# Replacements in an antibody Fv against a HicA family toxin

The target was an addiction module toxin of the HicA family.

Target sequence: MTKLPVVSGKDVIKALNRAGFYIHHQKGSHVTLRKKEDVKVRVVVPLHRVIKRGTLRSIIKDAGLSVEEFIELLRG

Starting Fv, numbered sequentially along each chain: VH: EVQLVESGAEVKKPGSSVKVSCKASGYSSSDHITHWVRQAPGQGLEWMGGIVAFFDITYYAQKFQGRVTITADESTSTAYMELSSLRSEDTAVYYCARYEFSEDTMNPVWGQGTTVTVSS VL: QSALTQPASVSGSLGQSVTISCTGTSSDIGYDDEVSWYQQHPGKAPNLMIYENDRLSGVSNRFSGSKSGNTASLTISGLQAEDEADYYCSSSVWGAPRVFGGGTKLTVL

Here is the predicted structure of the unmutated complex.
């Protein structure tokens, strides 16, 4: 059983960057990323020290990733 | 009130490298990105790449991929751009531009430009 | 990899209005509201005038930006001699690749 990791918004943004997302802009504590190969795919990540599990699950889903894929991206 | 000061002008031989520095002073926030833009004599603006210092994430224009390296040293508030394998067509003014955000606004600051001349 | 197309030059008389166009693909402009406009006088660094569709603080209200489809426009009303400069559009995103238009030389007659 693969559990969602405990991660910061910064960790999530770095993982998404490795998945081919780029930082589009930041507004306050929220960062918008878009997928380089399909700019209509967009994900918003709050810059929290700890991302709530529900929010993280939504981000992973919106990014088109499995939890396993996301965990690999966290590690680099 | 952020000010950017770039390193001095350089004259380089083809095949060498140049590293331009961009030091920020005054107010500085964690929410910033430093872009590098060049302009050859009589030509338009050309984006080279940028660094989002808070995340340590860099982006490069495809044209420069493999020849440009952009870094930052947050302890000195300095960004760097290094261009390798220089050619005569790399002769240009190299600008750094720092975009800092406050709420919904962006507050851009530009360096004075660094002239790099590549000649035999 | 998309190019932004600007006319090479435009001209207008003192007190008149001019519009500078910037045309790209839907991935550069028509999908995004992030077109920026820069003014550059000879020998000077570029100066950001319009970010997205918003005028930066301290920029005259004679400058306005708009977008329709894949074309962004910079309109300068009440032309003054100091408006004579080069103008660049950019499909700009911070942290992501930026594309500049080829530039437009504005001549004030």
């Amino acid at each position: 059983m693969t559990k969602l990791p405990v991660v910061s918004g910064k960790d999530v943004i770095k993982a998404l960057n490795r998945a081919g997302f780029y930082i589009h802009h930041q507004k306050g504590s929220h960062v918008t990323l878009r997928k380089k190969e399909d700019v209509k795919v967009r994900v918003v990540v709050p810059l929290h020290r700890v991302i709530k599990r529900g929010t993280l699950r939504s981000i992973i889903k919106d990014a088109g990733l499995s939890v396993e894929e996301f965990i690999e991206l966290l590690r680099g | 009130e952020v000010q950017l000061v770039e390193s001095g002008a350089e004259v380089k031989k083809p095949g060498s490298s140049v590293k331009v520095s961009c030091k920020a002073s005054g107010y500085s926030s964690s929410d910033h990105i430093t872009h590098w833009v060049r302009q050859a004599p009589g030509q338009g603006l050309e984006w080279m790449g940028g660094i989002v210092a808070f995340f340590d994430i860099t982006y490069y224009a495809q044209k420069f991929q493999g020849r440009v390296t952009i870094t930052a040293d947050e302890s000195t508030s300095t960004a760097y751009m290094e261009l390798s394998s220089l050619r005569s067509e790399d002769t240009a003014v190299y600008y750094c531009a720092r975009y800092e955000f406050s709420e919904d606004t962006m507050n851009p600051v530009w360096g004075q430009g660094t002239t790099v001349t590549v000649s035999s | 990899q998309s190019a932004l197309t600007q006319p090479a030059s435009v001209s207008g008389s003192l007190g008149q209005s001019v519009t500078i166009s910037c045309t790209g693909t839907s991935s550069d402009i028509g999908y995004d509201d992030e077109v920026s406009w820069y003014q550059q006088h000879p020998g000077k660094a570029p100066n950001l005038m319009i970010y997205e569709n918003d005028r930066l603080s301290g920029v005259s209200n004679r400058f306005s930006g708009s977008k329709s489809g894949n074309t962004a426009s910079l309109t300068i009303s009440g032309l003054q001699a100091e408006d004579e400069a080069d103008y660049y559009c950019s499909s700009s995103v911070w942290g992501a690749p930026r594309v500049f238009g080829g530039g437009t030389k504005l001549t004030v007659l």

All structures and binding effects described here come from computation rather than measurement.

## VH I57S and D104E

VH Ile57 lay against target Asn17, and VH Asp104 grazed target Lys27. Together, I57S and D104E left predicted binding about as it was, and the starting design was retained. The serine hydrogen-bonded to Asn17, while the glutamate found no steady partner. The pose shifted, pairing VH Asp31 with target Lys10 as VH Phe55 lost that lysine, so gains and losses may have cancelled.

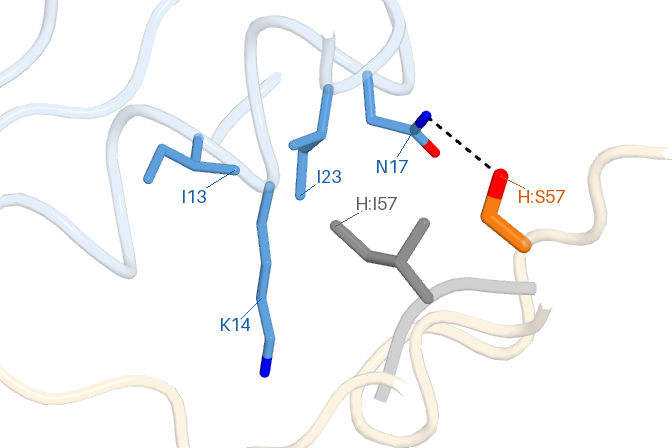
VH I57S, with the old side chain gray, the new one orange, and target Ile13, Lys14, Asn17 and Ile23 blue. Each close-up shows one of several predicted models, with close polar atoms joined by dashes; the discussion ignores those that don't recur across predictions.

## VH F55E and I57Y with VL E34W

VH Phe55 sat among target Lys10, Ile13, Ile23 and Leu47, VH Ile57 met target Asn17, and VL Glu34 met target His24. Predicted binding after the three replacements was reduced. No reliable pose emerged, but placing a carboxylate in the largely hydrophobic site of Phe55 was a plausible cause.

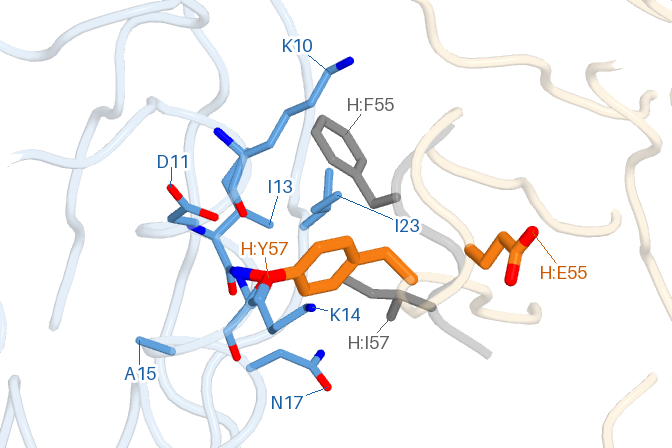
VH I57Y and F55E near target Lys10, Ile13, Lys14, Asn17 and Ile23.

## VH V52P and F54E with VL Y31L

VH Val52 touched target Ile23, VH Phe54 held target Lys10 through packing and a backbone hydrogen bond, and VL Tyr31 rested on target Arg34 and Lys40. Relative to the starting design, this mutant weakened the modelled association. Its pose was uncertain, although proline may have strained CDR-H2 while glutamate removed an aromatic surface.

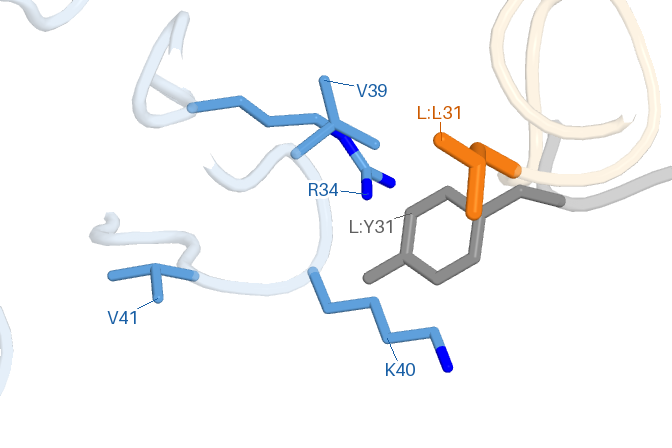
VL Y31L laid onto the earlier pose, near target Arg34, Val39, Lys40 and Val41.

## VH F101L

VH Phe101, in CDR-H3, only brushed target Gln26. F101L strengthened predicted binding and was carried forward. The leucine nestled against target Ile23, VH Leu101 and Glu103 both formed main-chain hydrogen bonds with Gln26, and Glu103 gained a salt bridge to target Lys27. The smaller side chain probably let the loop settle more comfortably along the target strand, outweighing a lost salt bridge between VL Asp32 and target Arg34.

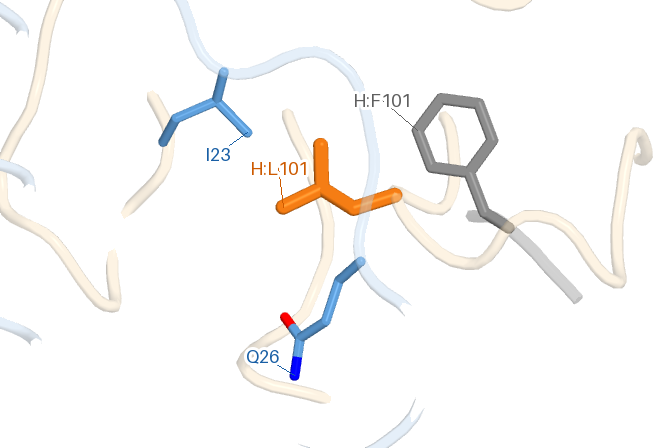
VH F101L near target Ile23 and Gln26, with the old binder laid onto the new pose.

## VL A96G

VL Ala96, in CDR-L3, had no lasting contact with the target. Computed binding after A96G was essentially unchanged, and alanine stayed. The glycine merely skimmed target Tyr22 and Ile23, suggesting that the methyl group mattered little.

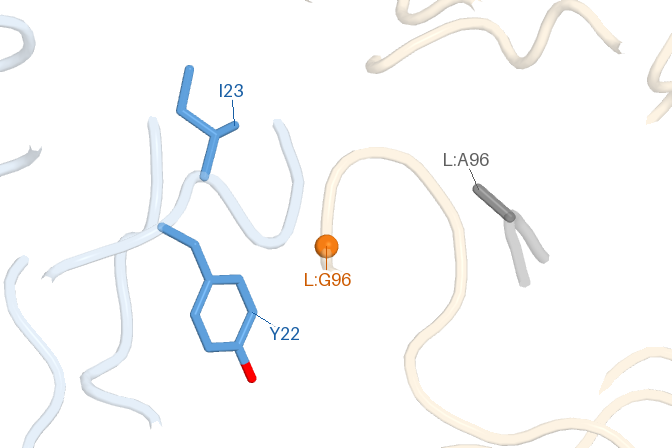
VL A96G near target Tyr22 and Ile23, with the old binder laid onto the new pose.

## VH F55Y and L101V with VL Y31L

VH Phe55 occupied its hydrophobic site, VH Leu101 engaged target Ile23 and Gln26, and VL Tyr31 now only grazed target Val39. Relative to the best design so far, this mutant greatly weakened the predicted association. It gave no dependable pose. A buried tyrosine hydroxyl or the shorter, branched valine could have been responsible.

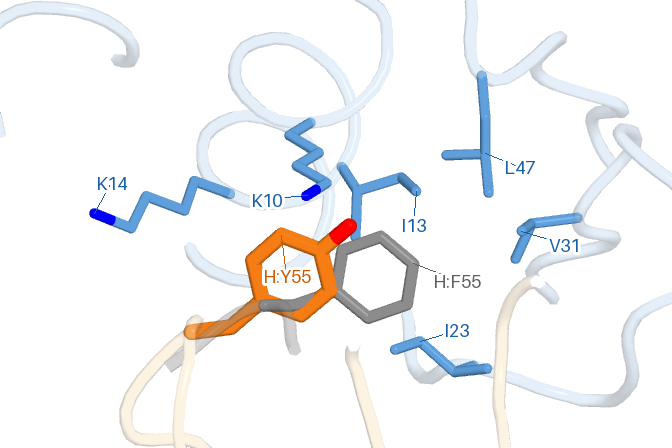
VH F55Y among target Lys10, Ile13, Ile23, Val31 and Leu47.

## VH Y59L and S102L with VL G30E

VH Tyr59 hydrogen-bonded to target Asn17 and leaned on target Tyr22, VH Ser102 brushed target Gln26, and VL Gly30 had no steady contact. These replacements sharply weakened predicted binding. Leucine cannot supply the tyrosine's hydrogen bond, but without a trustworthy pose the loss could not be traced to one position.

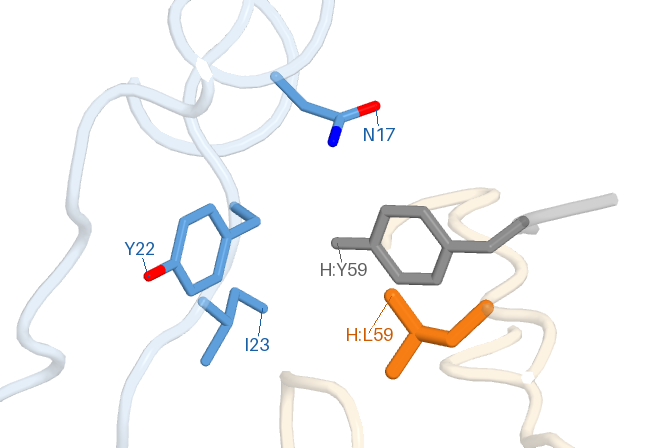
VH Y59L beside target Asn17, Tyr22 and Ile23.

## VL Y31D and W94G

VL Tyr31 lightly touched target Val39, while VL Trp94 lay against target His24 and His25. Modelled binding after both replacements was about the same, and neither was kept. The aspartate found no partner, the glycine made only glancing contacts, and VH Glu103 lost its packing against target Lys27. The large indole was apparently dispensable in this setting.

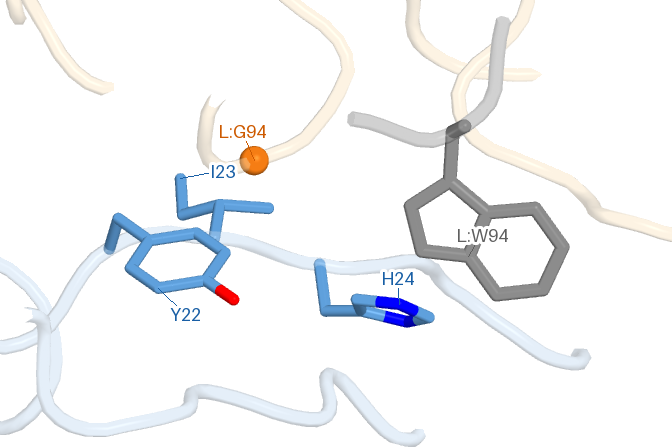
VL W94G near target Tyr22, Ile23 and His24, with the old binder laid onto the new pose.

## VH V52Y and Y59D

VH Val52 barely reached target Ile23, and VH Tyr59 contacted target Asn17 and Tyr22. Relative to the best design so far, the pair did not appreciably alter the predicted association and was set aside. The new tyrosine packed against Ile23, and the aspartate formed a salt bridge with target Lys36. These gains may have been offset in CDR-H3, which lost both main-chain hydrogen bonds to target Gln26.

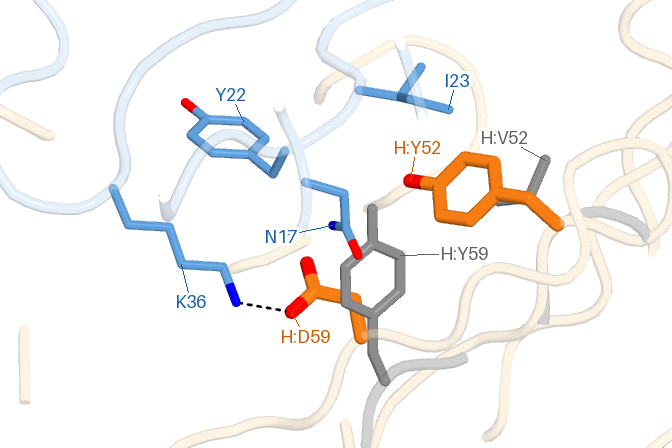
VH Y59D and V52Y with target Asn17, Tyr22, Ile23 and Lys36.

## VH F55H and Y59F with VL G30P

VH Phe55 covered target Lys10, Ile13, Ile23 and Leu47, VH Tyr59 met target Asn17 and Tyr22, and VL Gly30 lacked a stable partner. This combination weakened computed binding severely. The pose was unresolved, though a polar imidazole would be expected to suit the aliphatic patch poorly, and Y59F removed a hydrogen-bonding hydroxyl.

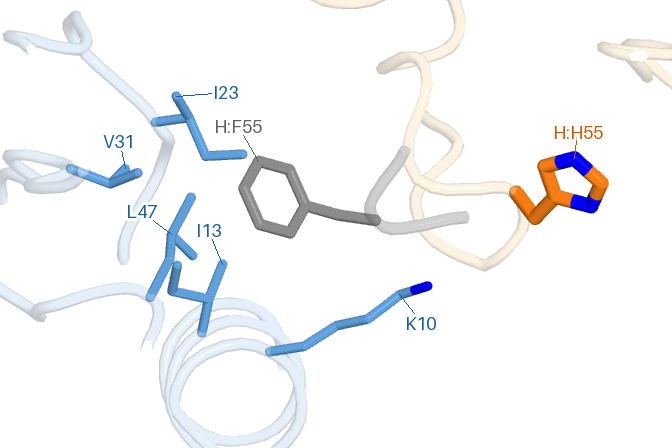
VH F55H laid onto the earlier pose, among target Lys10, Ile13, Ile23, Val31 and Leu47.

## VH D31N, V52Y and F55N

VH Asp31 and Val52 made marginal contacts with target Gln26 and Ile23, respectively, while VH Phe55 filled the hydrophobic site. Predicted binding after these replacements was greatly reduced, with no reliable pose. Because V52Y had been tolerated in another combination, the small, polar asparagine at VH position 55 was the likelier cause, although D31N could not be excluded.

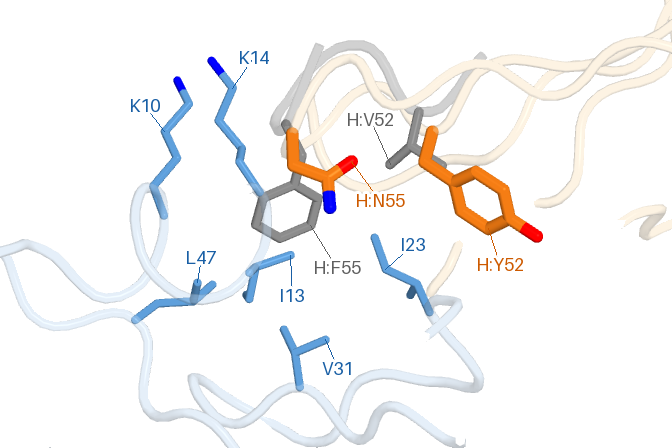
VH F55N and V52Y laid onto the earlier pose, near target Lys10, Ile13, Ile23 and Leu47.

## VH F54E and L101R

The backbone of VH Phe54 hydrogen-bonded to target Lys10, and VH Leu101 engaged target Ile23 and Gln26. Relative to the best design so far, this mutant had a far weaker predicted association. It could not be placed with confidence. Arginine may have been unwelcome between hydrophobic Ile23 and positively charged Lys27 on the target, and F54E may have added to the cost.

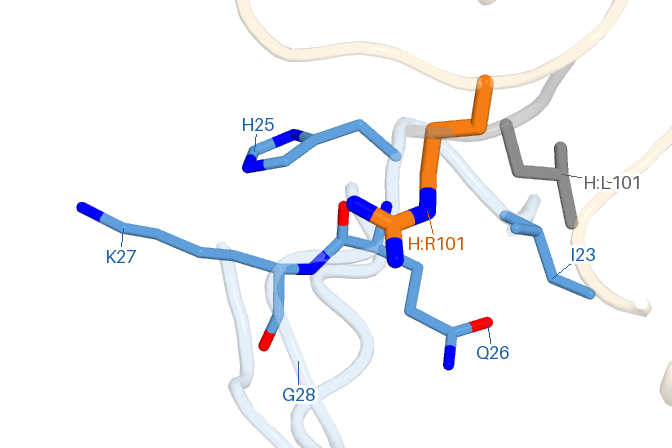
VH L101R laid onto the earlier pose, near target Ile23, His25, Gln26 and Lys27.

## VL Y31Q and D32Y

VL Tyr31 and Asp32, in CDR-L1, both skimmed target Val39. The two replacements strengthened predicted binding and were carried forward. The glutamine had no steady contact, whereas VL Tyr32 made a backbone hydrogen bond to target Arg34 and lay against target Lys40. A ring resting along the lysine's aliphatic stem could explain the gain, although neither replacement was tested alone.

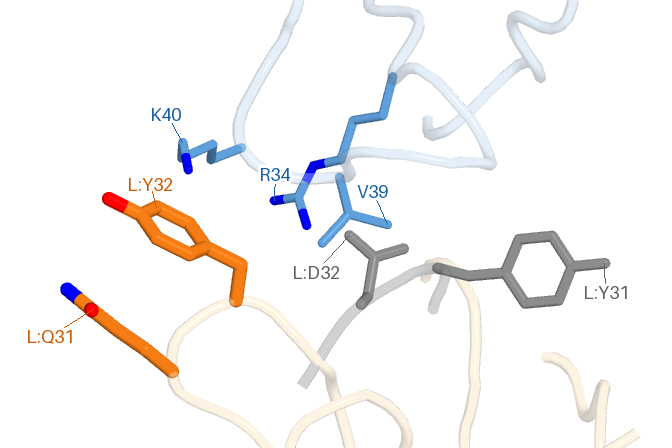
VL D32Y and Y31Q near target Arg34, Val39 and Lys40, with the old binder laid onto the new pose.

## VH F54E

VH Phe54 still held target Lys10 through a backbone hydrogen bond. Computed binding after F54E alone was reduced. The glutamate packed against Lys10 and formed a salt bridge with it, but the backbone bond was gone. The ion pair probably did not repay that loss and the cost of shedding water from two charges.

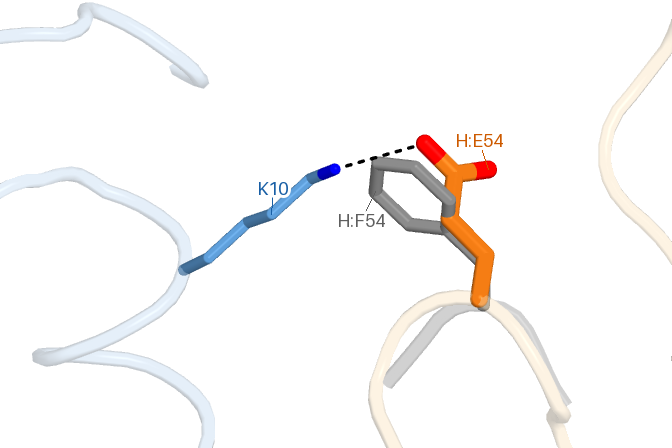
VH F54E beside target Lys10.

## VH S102D and E103P with VL V93W

VH Ser102 brushed target Gln26, VH Glu103 bound the Gln26 backbone and target Lys27, and VL Val93 touched target Tyr22 and His24. Relative to the best design so far, this mutant strengthened the modelled association, and all three replacements were kept. VH Asp102 and Asp104 both formed salt bridges with Lys27, VH Pro103 rested on target His25, and VL Trp93 lay against Tyr22. Proline may have stiffened the loop so that both carboxylates faced the lysine, but the individual contributions were not separated.

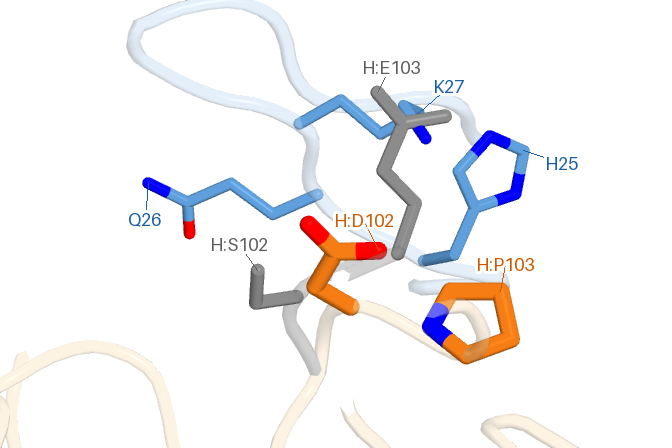
VH E103P and S102D with target His25, Gln26 and Lys27.

## VH F54R, F55W and L101F

VH Phe54 contacted target Lys10, VH Phe55 occupied the hydrophobic site, and VH Leu101 packed and hydrogen-bonded at target Gln26. These replacements greatly weakened predicted binding. The arginine scarcely reached Lys10, perhaps through charge repulsion. The tryptophan kept the partners of Phe55, and VH Phe101 kept the Gln26 contacts while adding target Ile23 and His25. Contacts thus revealed no fault in either ring, although leucine had earlier outperformed phenylalanine at position 101.

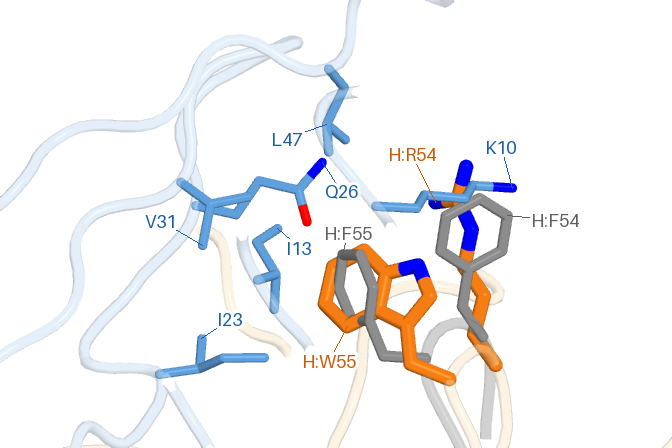
VH F55W and F54R among target Lys10, Ile13, Ile23, Gln26 and Leu47.

## VL V35L

VL Val35 made no persistent contact with the target. Predicted binding after V35L was about unchanged, and valine was retained. The leucine likewise found no partner. The salt bridge from VH Asp102 to target Lys27 disappeared, possibly at little cost because VH Asp104 also served that lysine.

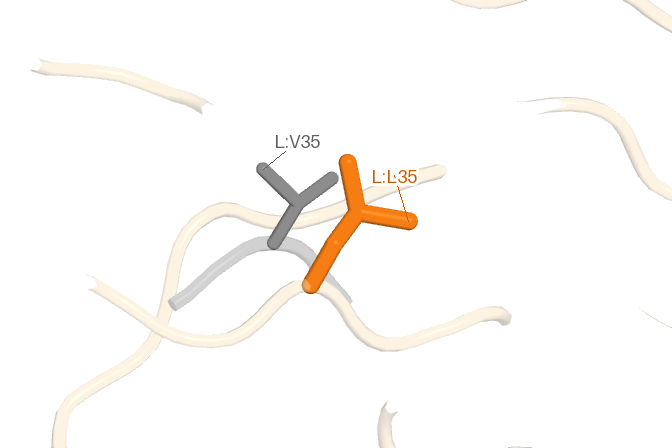
VL V35L, with no target residue close enough to be drawn.

## The resulting design and the target's preferences

The best design overall combined VH F101L, S102D and E103P with VL Y31Q, D32Y and V93W. It was predicted to bind far better than the starting Fv, through a confidently modelled interface.

Final sequence: VH: EVQLVESGAEVKKPGSSVKVSCKASGYSSSDHITHWVRQAPGQGLEWMGGIVAFFDITYYAQKFQGRVTITADESTSTAYMELSSLRSEDTAVYYCARYELDPDTMNPVWGQGTTVTVSS VL: QSALTQPASVSGSLGQSVTISCTGTSSDIGQYDEVSWYQQHPGKAPNLMIYENDRLSGVSNRFSGSKSGNTASLTISGLQAEDEADYYCSSSWWGAPRVFGGGTKLTVL

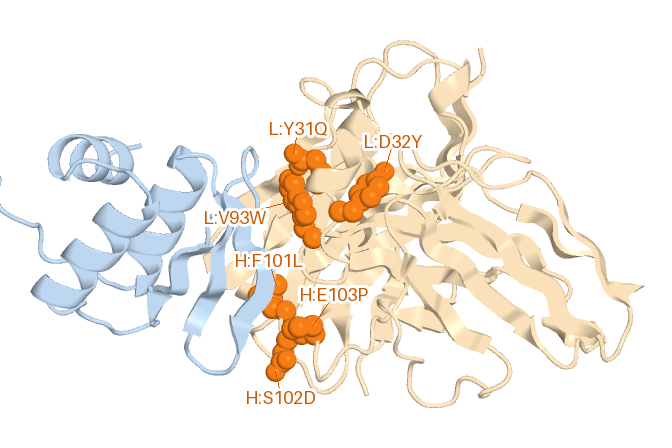
The final complex, with the target pale blue, the binder pale orange, and side chains that differ from the start as orange spheres.

In CDR-H2, the predictions favored phenylalanine at VH 55, against target Lys10, Ile13, Ile23 and Leu47. Every mutant with a charged, polar or larger residue there fared worse, though each carried other replacements. They also favored VH Phe54 beside Lys10, where even a complementary charge was detrimental.

In CDR-H3, they favored leucine at VH 101, with its backbone paired to target Gln26, followed by a proline on target His25 and flanking aspartates reaching target Lys27. On VL, the favored combinations placed aromatic residues at positions 32 and 93, against target Lys40 and Tyr22, while positions 31, 35, 94 and 96 tolerated some change. The predictions argued against disturbing the two CDR-H2 phenylalanines, against phenylalanine and less certainly valine or arginine at VH 101, and against assuming that a new salt bridge is worth a lost backbone hydrogen bond.